Point mutations in a minibinder against a putative transcriptional regulator

The target is a putative transcriptional regulator, or possibly one domain of it. The site lies near the N-terminus of the chain shown, where helices and adjoining loops present hydrophobic side chains, charged side chains and exposed backbone.

Target sequence: MEKKYLEHIVSLEELKASHYRVLLLLNIDKLTQTDIARKLDIKRQNVNKIFKTLIEYGLIEEVETVGKSKFFKAVDPKKINLNIPGQLKFV

Starting binder, 92 residues: MKEAEIIASIKQLRRDFERTQASVNGNPDASKATLGRAIETLLNHIETADSLLDEVEAHASPENKARLKRTAHALRRRIKYQLLLTIARKNQ

Predicted complex (target, then binder):
């Protein structure tokens, strides 16, 4: 894992433990929001908020749709856009 | 919680984190299971840091609020950095 990727993720101060838990699960497998809600035992509304934040920072992306289910995975570190707000002003 | 309790809790979190960090960094041959347990502990440290930041905002005196926020944020960043290093090590 590249040092600049780590510094970027750490600099995103609005990411809480719940965001990291979701990111960890999505680094292992492609999962739906319902899968995440079940695995972490949290409300789907809260999963949706976490997903919106992670998508906004470009940390997860939709990778497949099976029927009506949308599957997500963590974005490959090589593809992360380091210009997303909140980081580089203070590095 | 009272400001004195917030201060004590930040100090306890720092001690707990430093113990966790030393355990991980001092064990270069740690198994994936051991690293997984450390990751869970580090995530719990972040949750505690987030809760303490809320407590500082709600209950810290005006004269100490900025300083306590800086201290807790710095500790939170240290914990996040160790978490990401530990995840990277587990995935090697």

The binder meets the site with its second and third helices. On helix 2, Glu40, Leu43, Asn44 and Glu47 gather around target Arg21, while Ile46 and Asp50 rest against target Ala17 and Lys16, respectively. On helix 3, Arg76, Arg77 and Lys80 engage the target loop containing Glu13 and Leu15. Further along, Tyr81, Leu83, Leu84, Leu85 and Ile87 cover a hydrophobic surface formed by target Leu6, Ile9, Val10, Tyr20 and Leu24.

Nothing is measured in a laboratory: structures are computed, and effects are judged from the predicted interface. Each design adds one binder mutation to the incumbent, the best design so far, and is compared with it.

L83N has no predicted effect on binding to the target. Leu83, on helix 3, lies against target Tyr20, whereas the polar asparagine finds no lasting partner. Elsewhere, binder Leu43 gains contact with Tyr20, which may compensate, and binder Arg76 loses its hydrogen bond to the backbone of target Leu15. The starting design remains the incumbent.

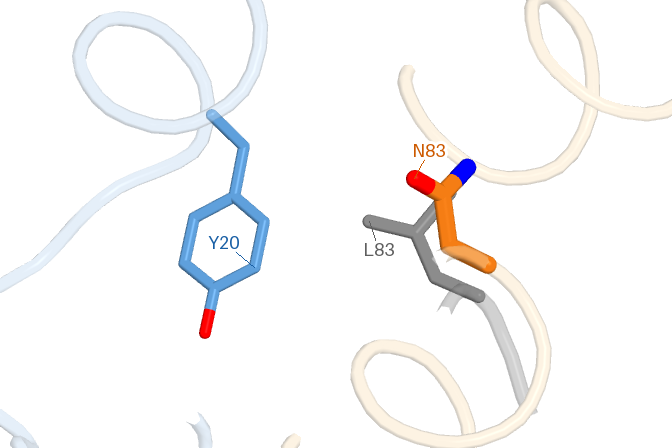
L83N beside target Tyr20, with the old side chain in gray, the new one in orange and the target in blue. These views use one predicted model apiece and draw its polar contacts as dashes; some don't hold up in repeat predictions, and the text doesn't count them.

With E47R set against the incumbent, the predicted advantage in binding goes to the incumbent. Glu47, on helix 2, touches target Ala17 and forms a salt bridge with target Arg21. The arginine variant cannot be placed reliably on the target, so its contacts are unknown. A long, positive side chain could plausibly crowd this spot or repel Arg21.

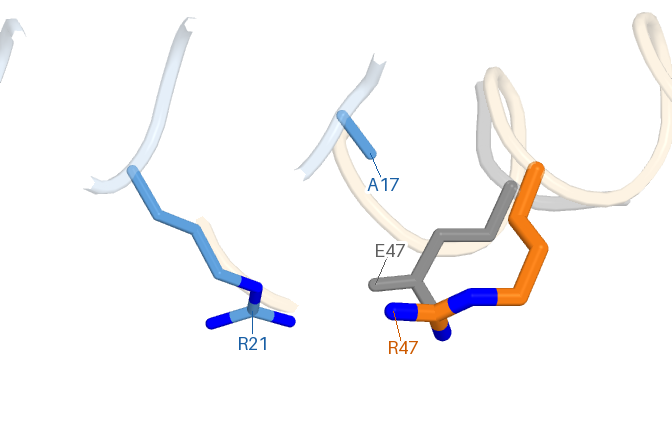
E47R with target Ala17 and Arg21.

E47A appears to improve predicted binding greatly. Alanine gives up the salt bridge to target Arg21 and only grazes target Ala17, and binder Arg76 again loses its bond to target Leu15. However, binder Leu43, a helical turn away, now reaches target Tyr20 and Leu24. A small residue at position 47 may let helix 2 settle into better hydrophobic packing, worth more than the lost charge pair. This design becomes the incumbent.

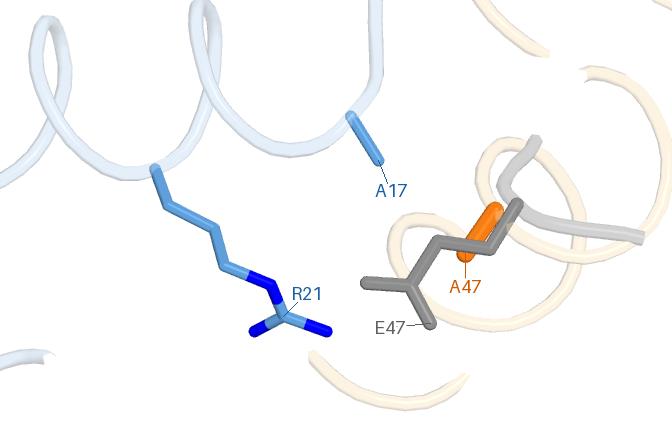
E47A with target Ala17 and Arg21.

E40W makes modelled binding much weaker and is not kept. Glu40, on helix 2, forms a salt bridge with target Arg21, a residue the tryptophan hardly reaches. Either the lost charge or the difficulty of accommodating a large ring could be responsible, and this design alone cannot separate the two.

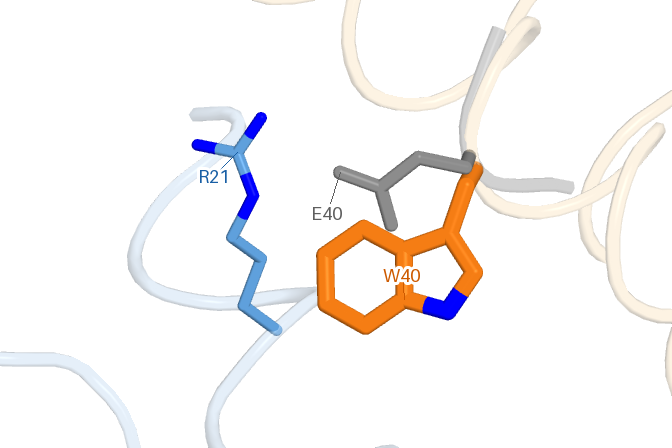
E40W beside target Arg21.

L85F probably makes no difference to computed binding. Leucine and phenylalanine at this helix 3 position both lean on target Leu6, so the larger ring finds no new partner. Binder Leu43 also loses contact with target Leu24. The incumbent keeps its leucine.

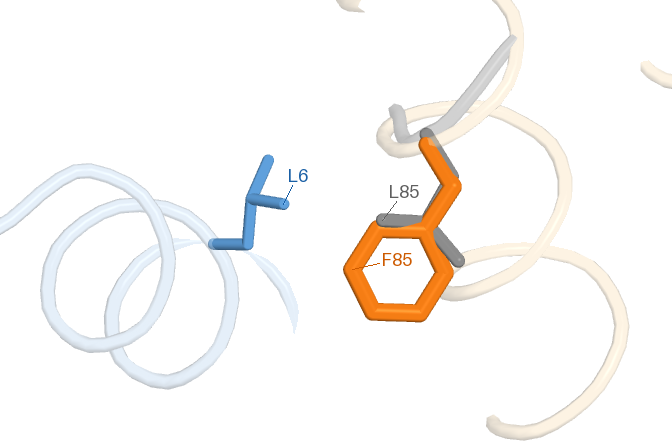
L85F beside target Leu6.

The change L43F leaves the binder with a far looser predicted hold on the target. In the incumbent, Leu43 on helix 2 nestles among target Tyr20, Arg21 and Leu24. With phenylalanine, no dependable arrangement of the complex emerges. The likely reading is that a space suited to leucine cannot take a larger, rigid ring, and Leu43 stays.

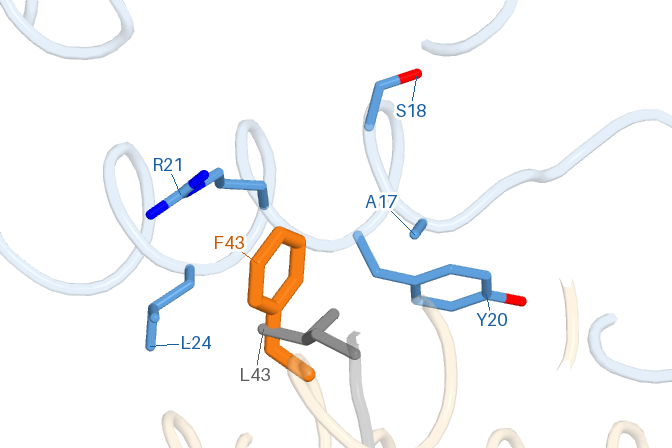
L43F among target Ala17, Ser18, Tyr20, Arg21 and Leu24.

Y81R is predicted to be favorable for binding. In the incumbent, Tyr81 on helix 3 lies across target Leu6 and Val10. Arginine keeps the Leu6 contact and forms a salt bridge with target Glu7, while both it and binder Lys80 cease to pack against Val10. Its aliphatic stem and charged tip suit a hydrophobic patch bordered by an acid, although removing the tyrosine may itself be the benefit. Y81R joins E47A in the incumbent.

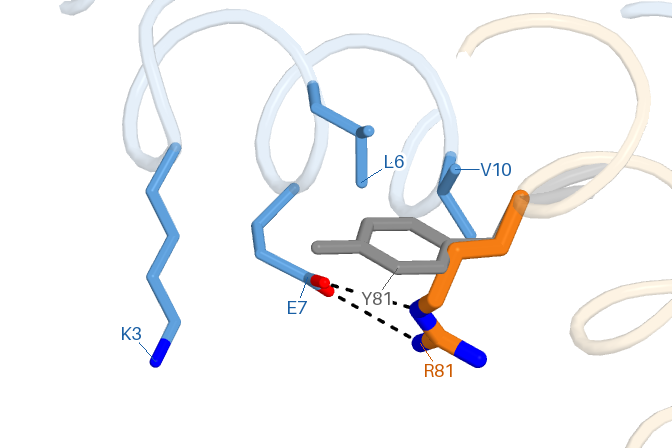
Y81R with target Lys3, Leu6, Glu7 and Val10.

When L83N is compared with this new incumbent, the incumbent has a large advantage in predicted binding. Leu83 rests on target Tyr20, whereas asparagine merely brushes target Tyr20 and Leu24. The same mutation is neutral in the starting design, so lost packing alone does not explain the result. With E47A and Y81R present, the binder may sit in a way that depends more on Leu83, which is retained. Tolerance in one background need not carry over to another.

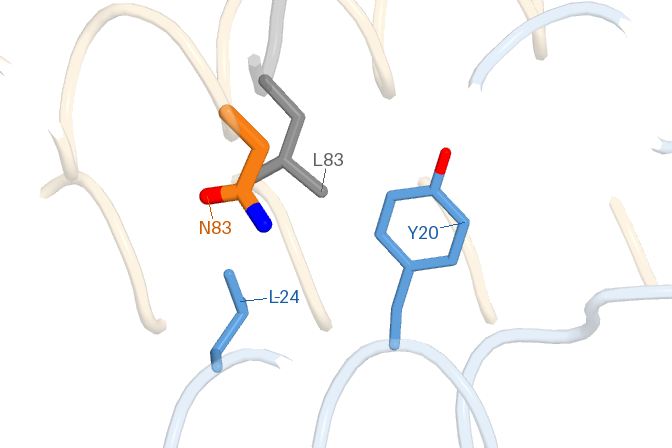
L83N with target Tyr20 and Leu24.

I87V appears to improve modelled binding to the target. Both side chains contact target Leu24 from near the end of helix 3, so the contacts offer no clear explanation. Valine keeps the branched, hydrophobic character of isoleucine with one carbon fewer, and may simply fit more comfortably. The mutation is carried forward with E47A and Y81R.

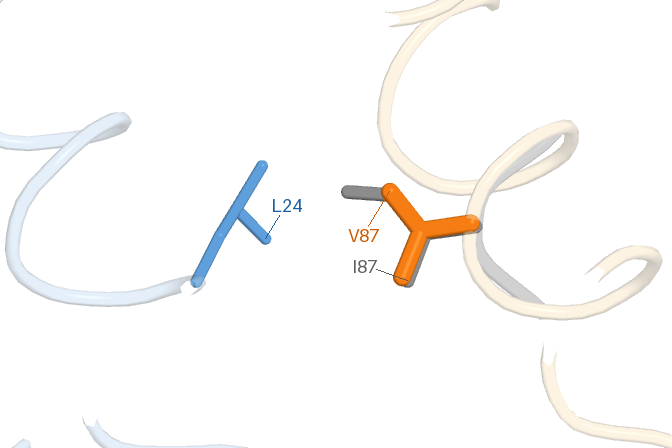
I87V beside target Leu24.

H73N leaves predicted binding no different. In the incumbent, His73 on helix 3 forms a hydrogen bond with target Glu13, while asparagine makes only glancing contact with it. The bond seems to contribute little, as is common for polar groups that water can satisfy equally well. The incumbent is unchanged.

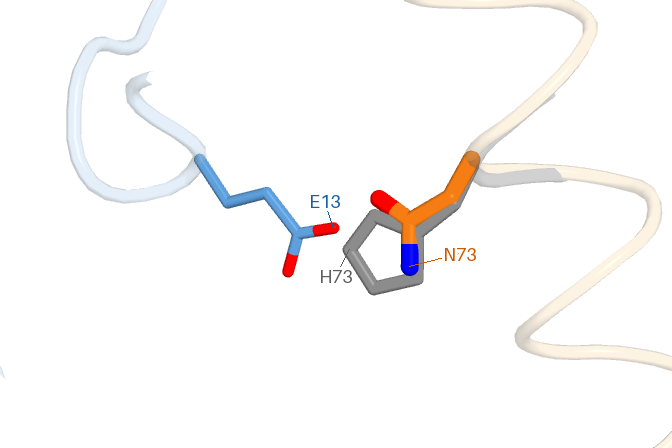
H73N beside target Glu13.

D29G probably has no bearing on computed binding. The position lies in a binder loop, and neither aspartate nor glycine makes a persistent contact with the target. Removing a charge and adding flexibility here seems to matter little to the interface, and the mutation is not adopted.

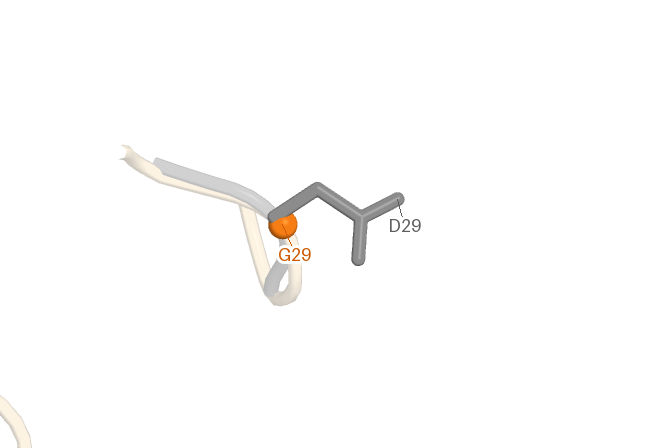
D29G, with no target residue near enough to be drawn.

With the change K80Y, the binder's hold on the target is expected to be much looser. Lys80, on helix 3, donates a hydrogen bond to the backbone of target Leu15 and lies along target Tyr20. The tyrosine variant yields no trustworthy model of the complex. A slender, flexible lysine can run past a ring and still reach a backbone carbonyl, a geometry that tyrosine presumably cannot reproduce. Lys80 is kept.

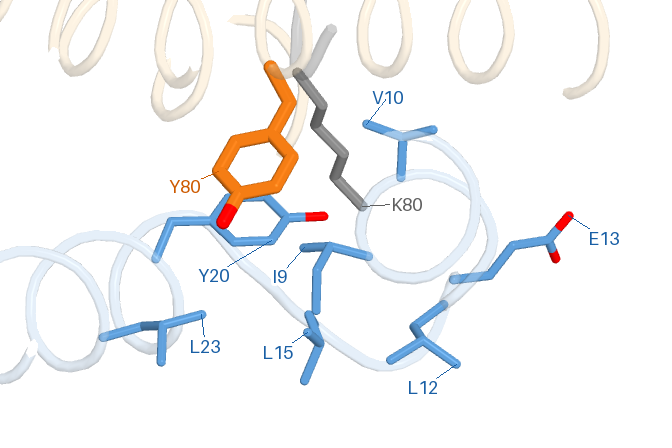
K80Y among target Ile9, Val10, Leu12, Glu13, Leu15, Tyr20 and Leu23.

R81V is neutral for predicted binding. Valine loses the salt bridge that arginine makes with target Glu7, but keeps contact with target Leu6 and adds target Val10. Tyrosine touches those same hydrophobic residues yet ranks below arginine in the earlier comparison. The salt bridge is thus apparently dispensable, and the gain from Y81R may owe more to removing an awkward ring. Arg81 stays in the incumbent.

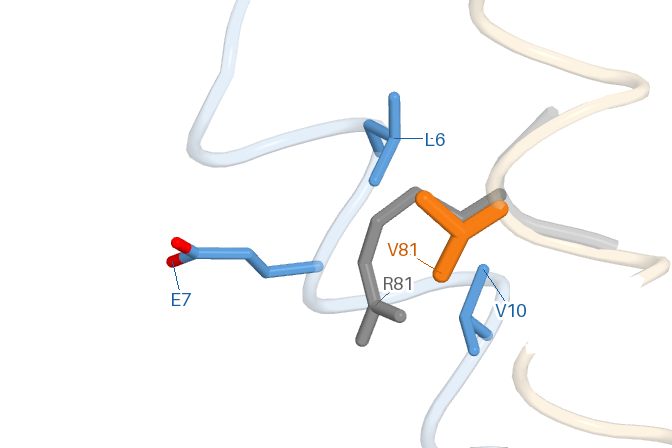
R81V with target Leu6, Glu7 and Val10.

I39V ties with the incumbent in modelled binding. On helix 2, isoleucine and valine alike only skim target Leu24. The same shortening helps at binder position 87, which bears directly on that leucine, but position 39 is probably too peripheral for it to register. Ile39 is retained.

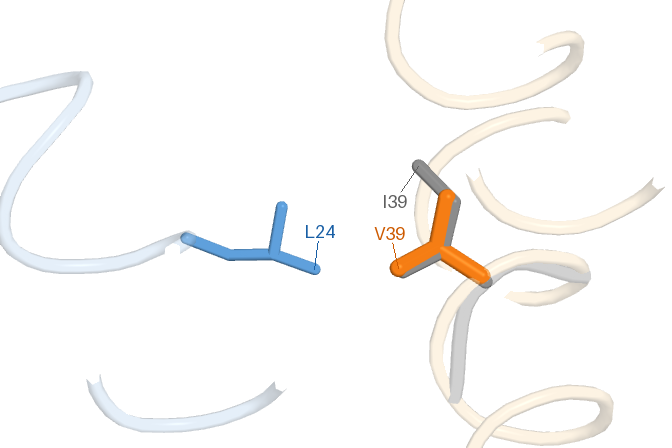
I39V beside target Leu24.

L85E appears to have no effect on predicted binding. Glutamate gives up the contact of Leu85 with target Leu6 and finds no stable replacement. Binder Arg81 also stops packing against Leu6, and binder Leu84 parts from target Met1. Since leucine, phenylalanine and glutamate all serve about equally, position 85 seems to lie at a permissive edge of the interface. The incumbent stands.

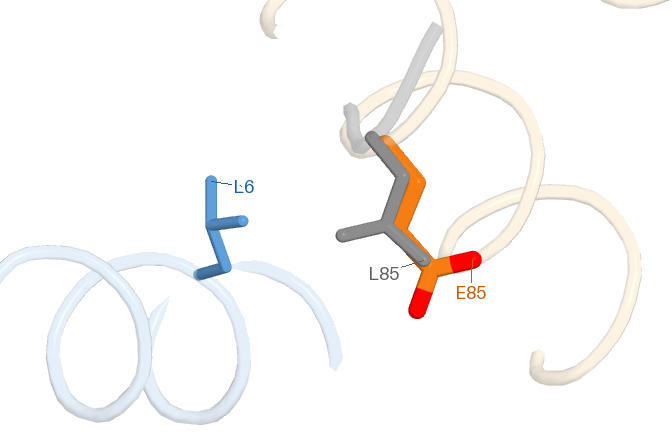
L85E beside target Leu6.

E40A makes computed binding neither stronger nor weaker. The salt bridge from Glu40 to target Arg21 disappears, and alanine has no consistent contact of its own. Although the incumbent has changed since E40W, this suggests that the penalty for tryptophan comes from its bulk more than from the missing charge. Glu40 remains.

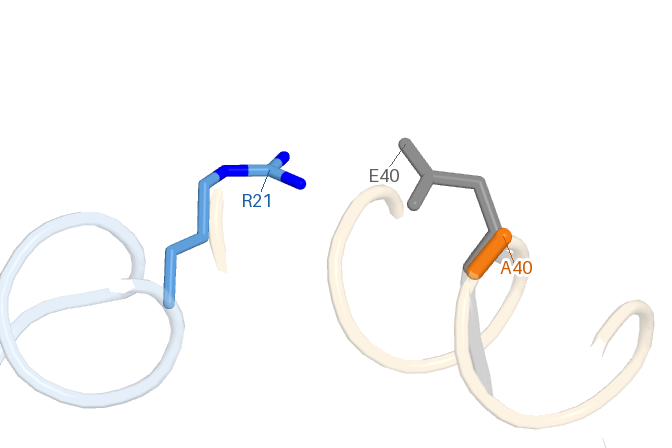
E40A beside target Arg21.

I46T probably leaves predicted binding unchanged. Both residues sit against target Ala17 from helix 2. Threonine is branched like isoleucine and retains a methyl group, which may be enough for so small a partner. The mutation is not carried forward.

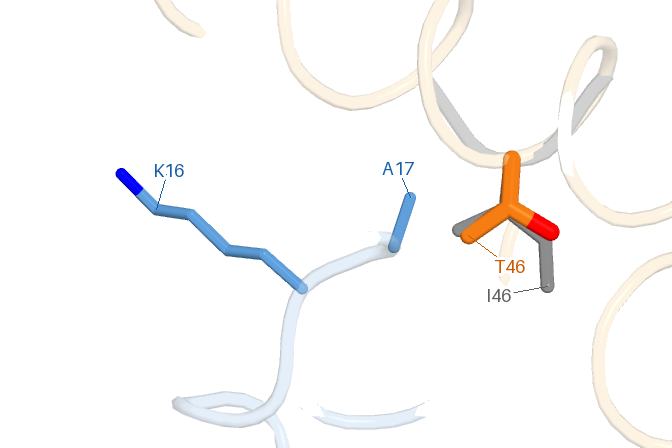
I46T with target Lys16 and Ala17.

The change A88R makes the modelled hold on the target neither tighter nor looser. Ala88, near the end of helix 3, touches target Met1, whereas arginine lies against target Glu2 without forming a salt bridge. Exchanging partners at a probably mobile chain terminus seems to bring no net gain, and Ala88 is kept.

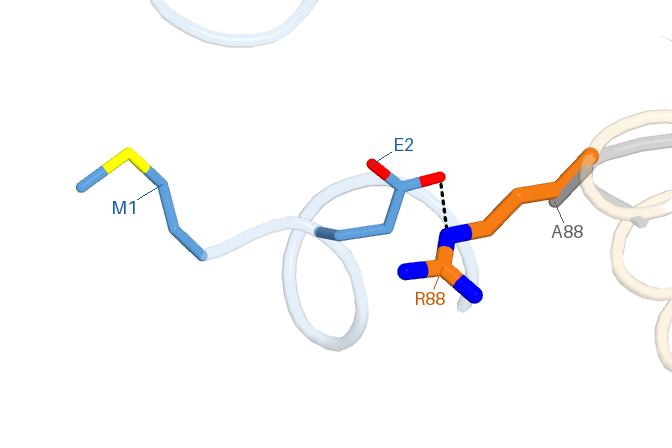
A88R with target Met1 and Glu2.

The best design of the series carries E47A, Y81R and I87V. It ranks far above the starting design, and its interface is predicted with confidence.

Its sequence: MKEAEIIASIKQLRRDFERTQASVNGNPDASKATLGRAIETLLNHIATADSLLDEVEAHASPENKARLKRTAHALRRRIKRQLLLTVARKNQ

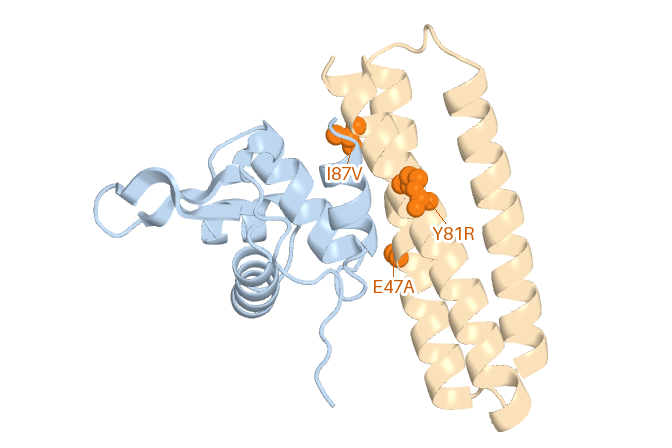
The whole final complex, with the target in pale blue, the binder in pale orange and the side chains changed by E47A, Y81R and I87V as orange spheres.

Taken together, the predictions favor a binder that covers target Tyr20 and Leu24 with aliphatic side chains of moderate size: leucine at binder positions 43 and 83, and valine in preference to isoleucine at 87. They also favor lysine at 80, where it spans target Tyr20 and the Leu15 backbone, and a small residue, alanine, at 47. At 81, facing target Leu6, arginine is preferred to tyrosine, and valine does about as well as arginine. Binder Leu84 adds hydrophobic contact with target Met1, Leu6, Ile9 and Tyr20, binder Arg77 rests on target Val10, and binder Asn44, Asp50 and Arg76 supply hydrogen bonds, but no mutation tests their importance.

The predictions disfavor bulky aromatic residues at binder positions 40, 43 and 80, long charged residues at 47, and, once Ala47 and Arg81 are present, asparagine at 83. They are indifferent to the substitutions tried at 29, 39, 46, 73, 85 and 88. Salt bridges to target Arg21 and Glu7 can each be given up without a net predicted cost, so this site appears to reward a close, uncrowded hydrophobic fit more than charge pairing.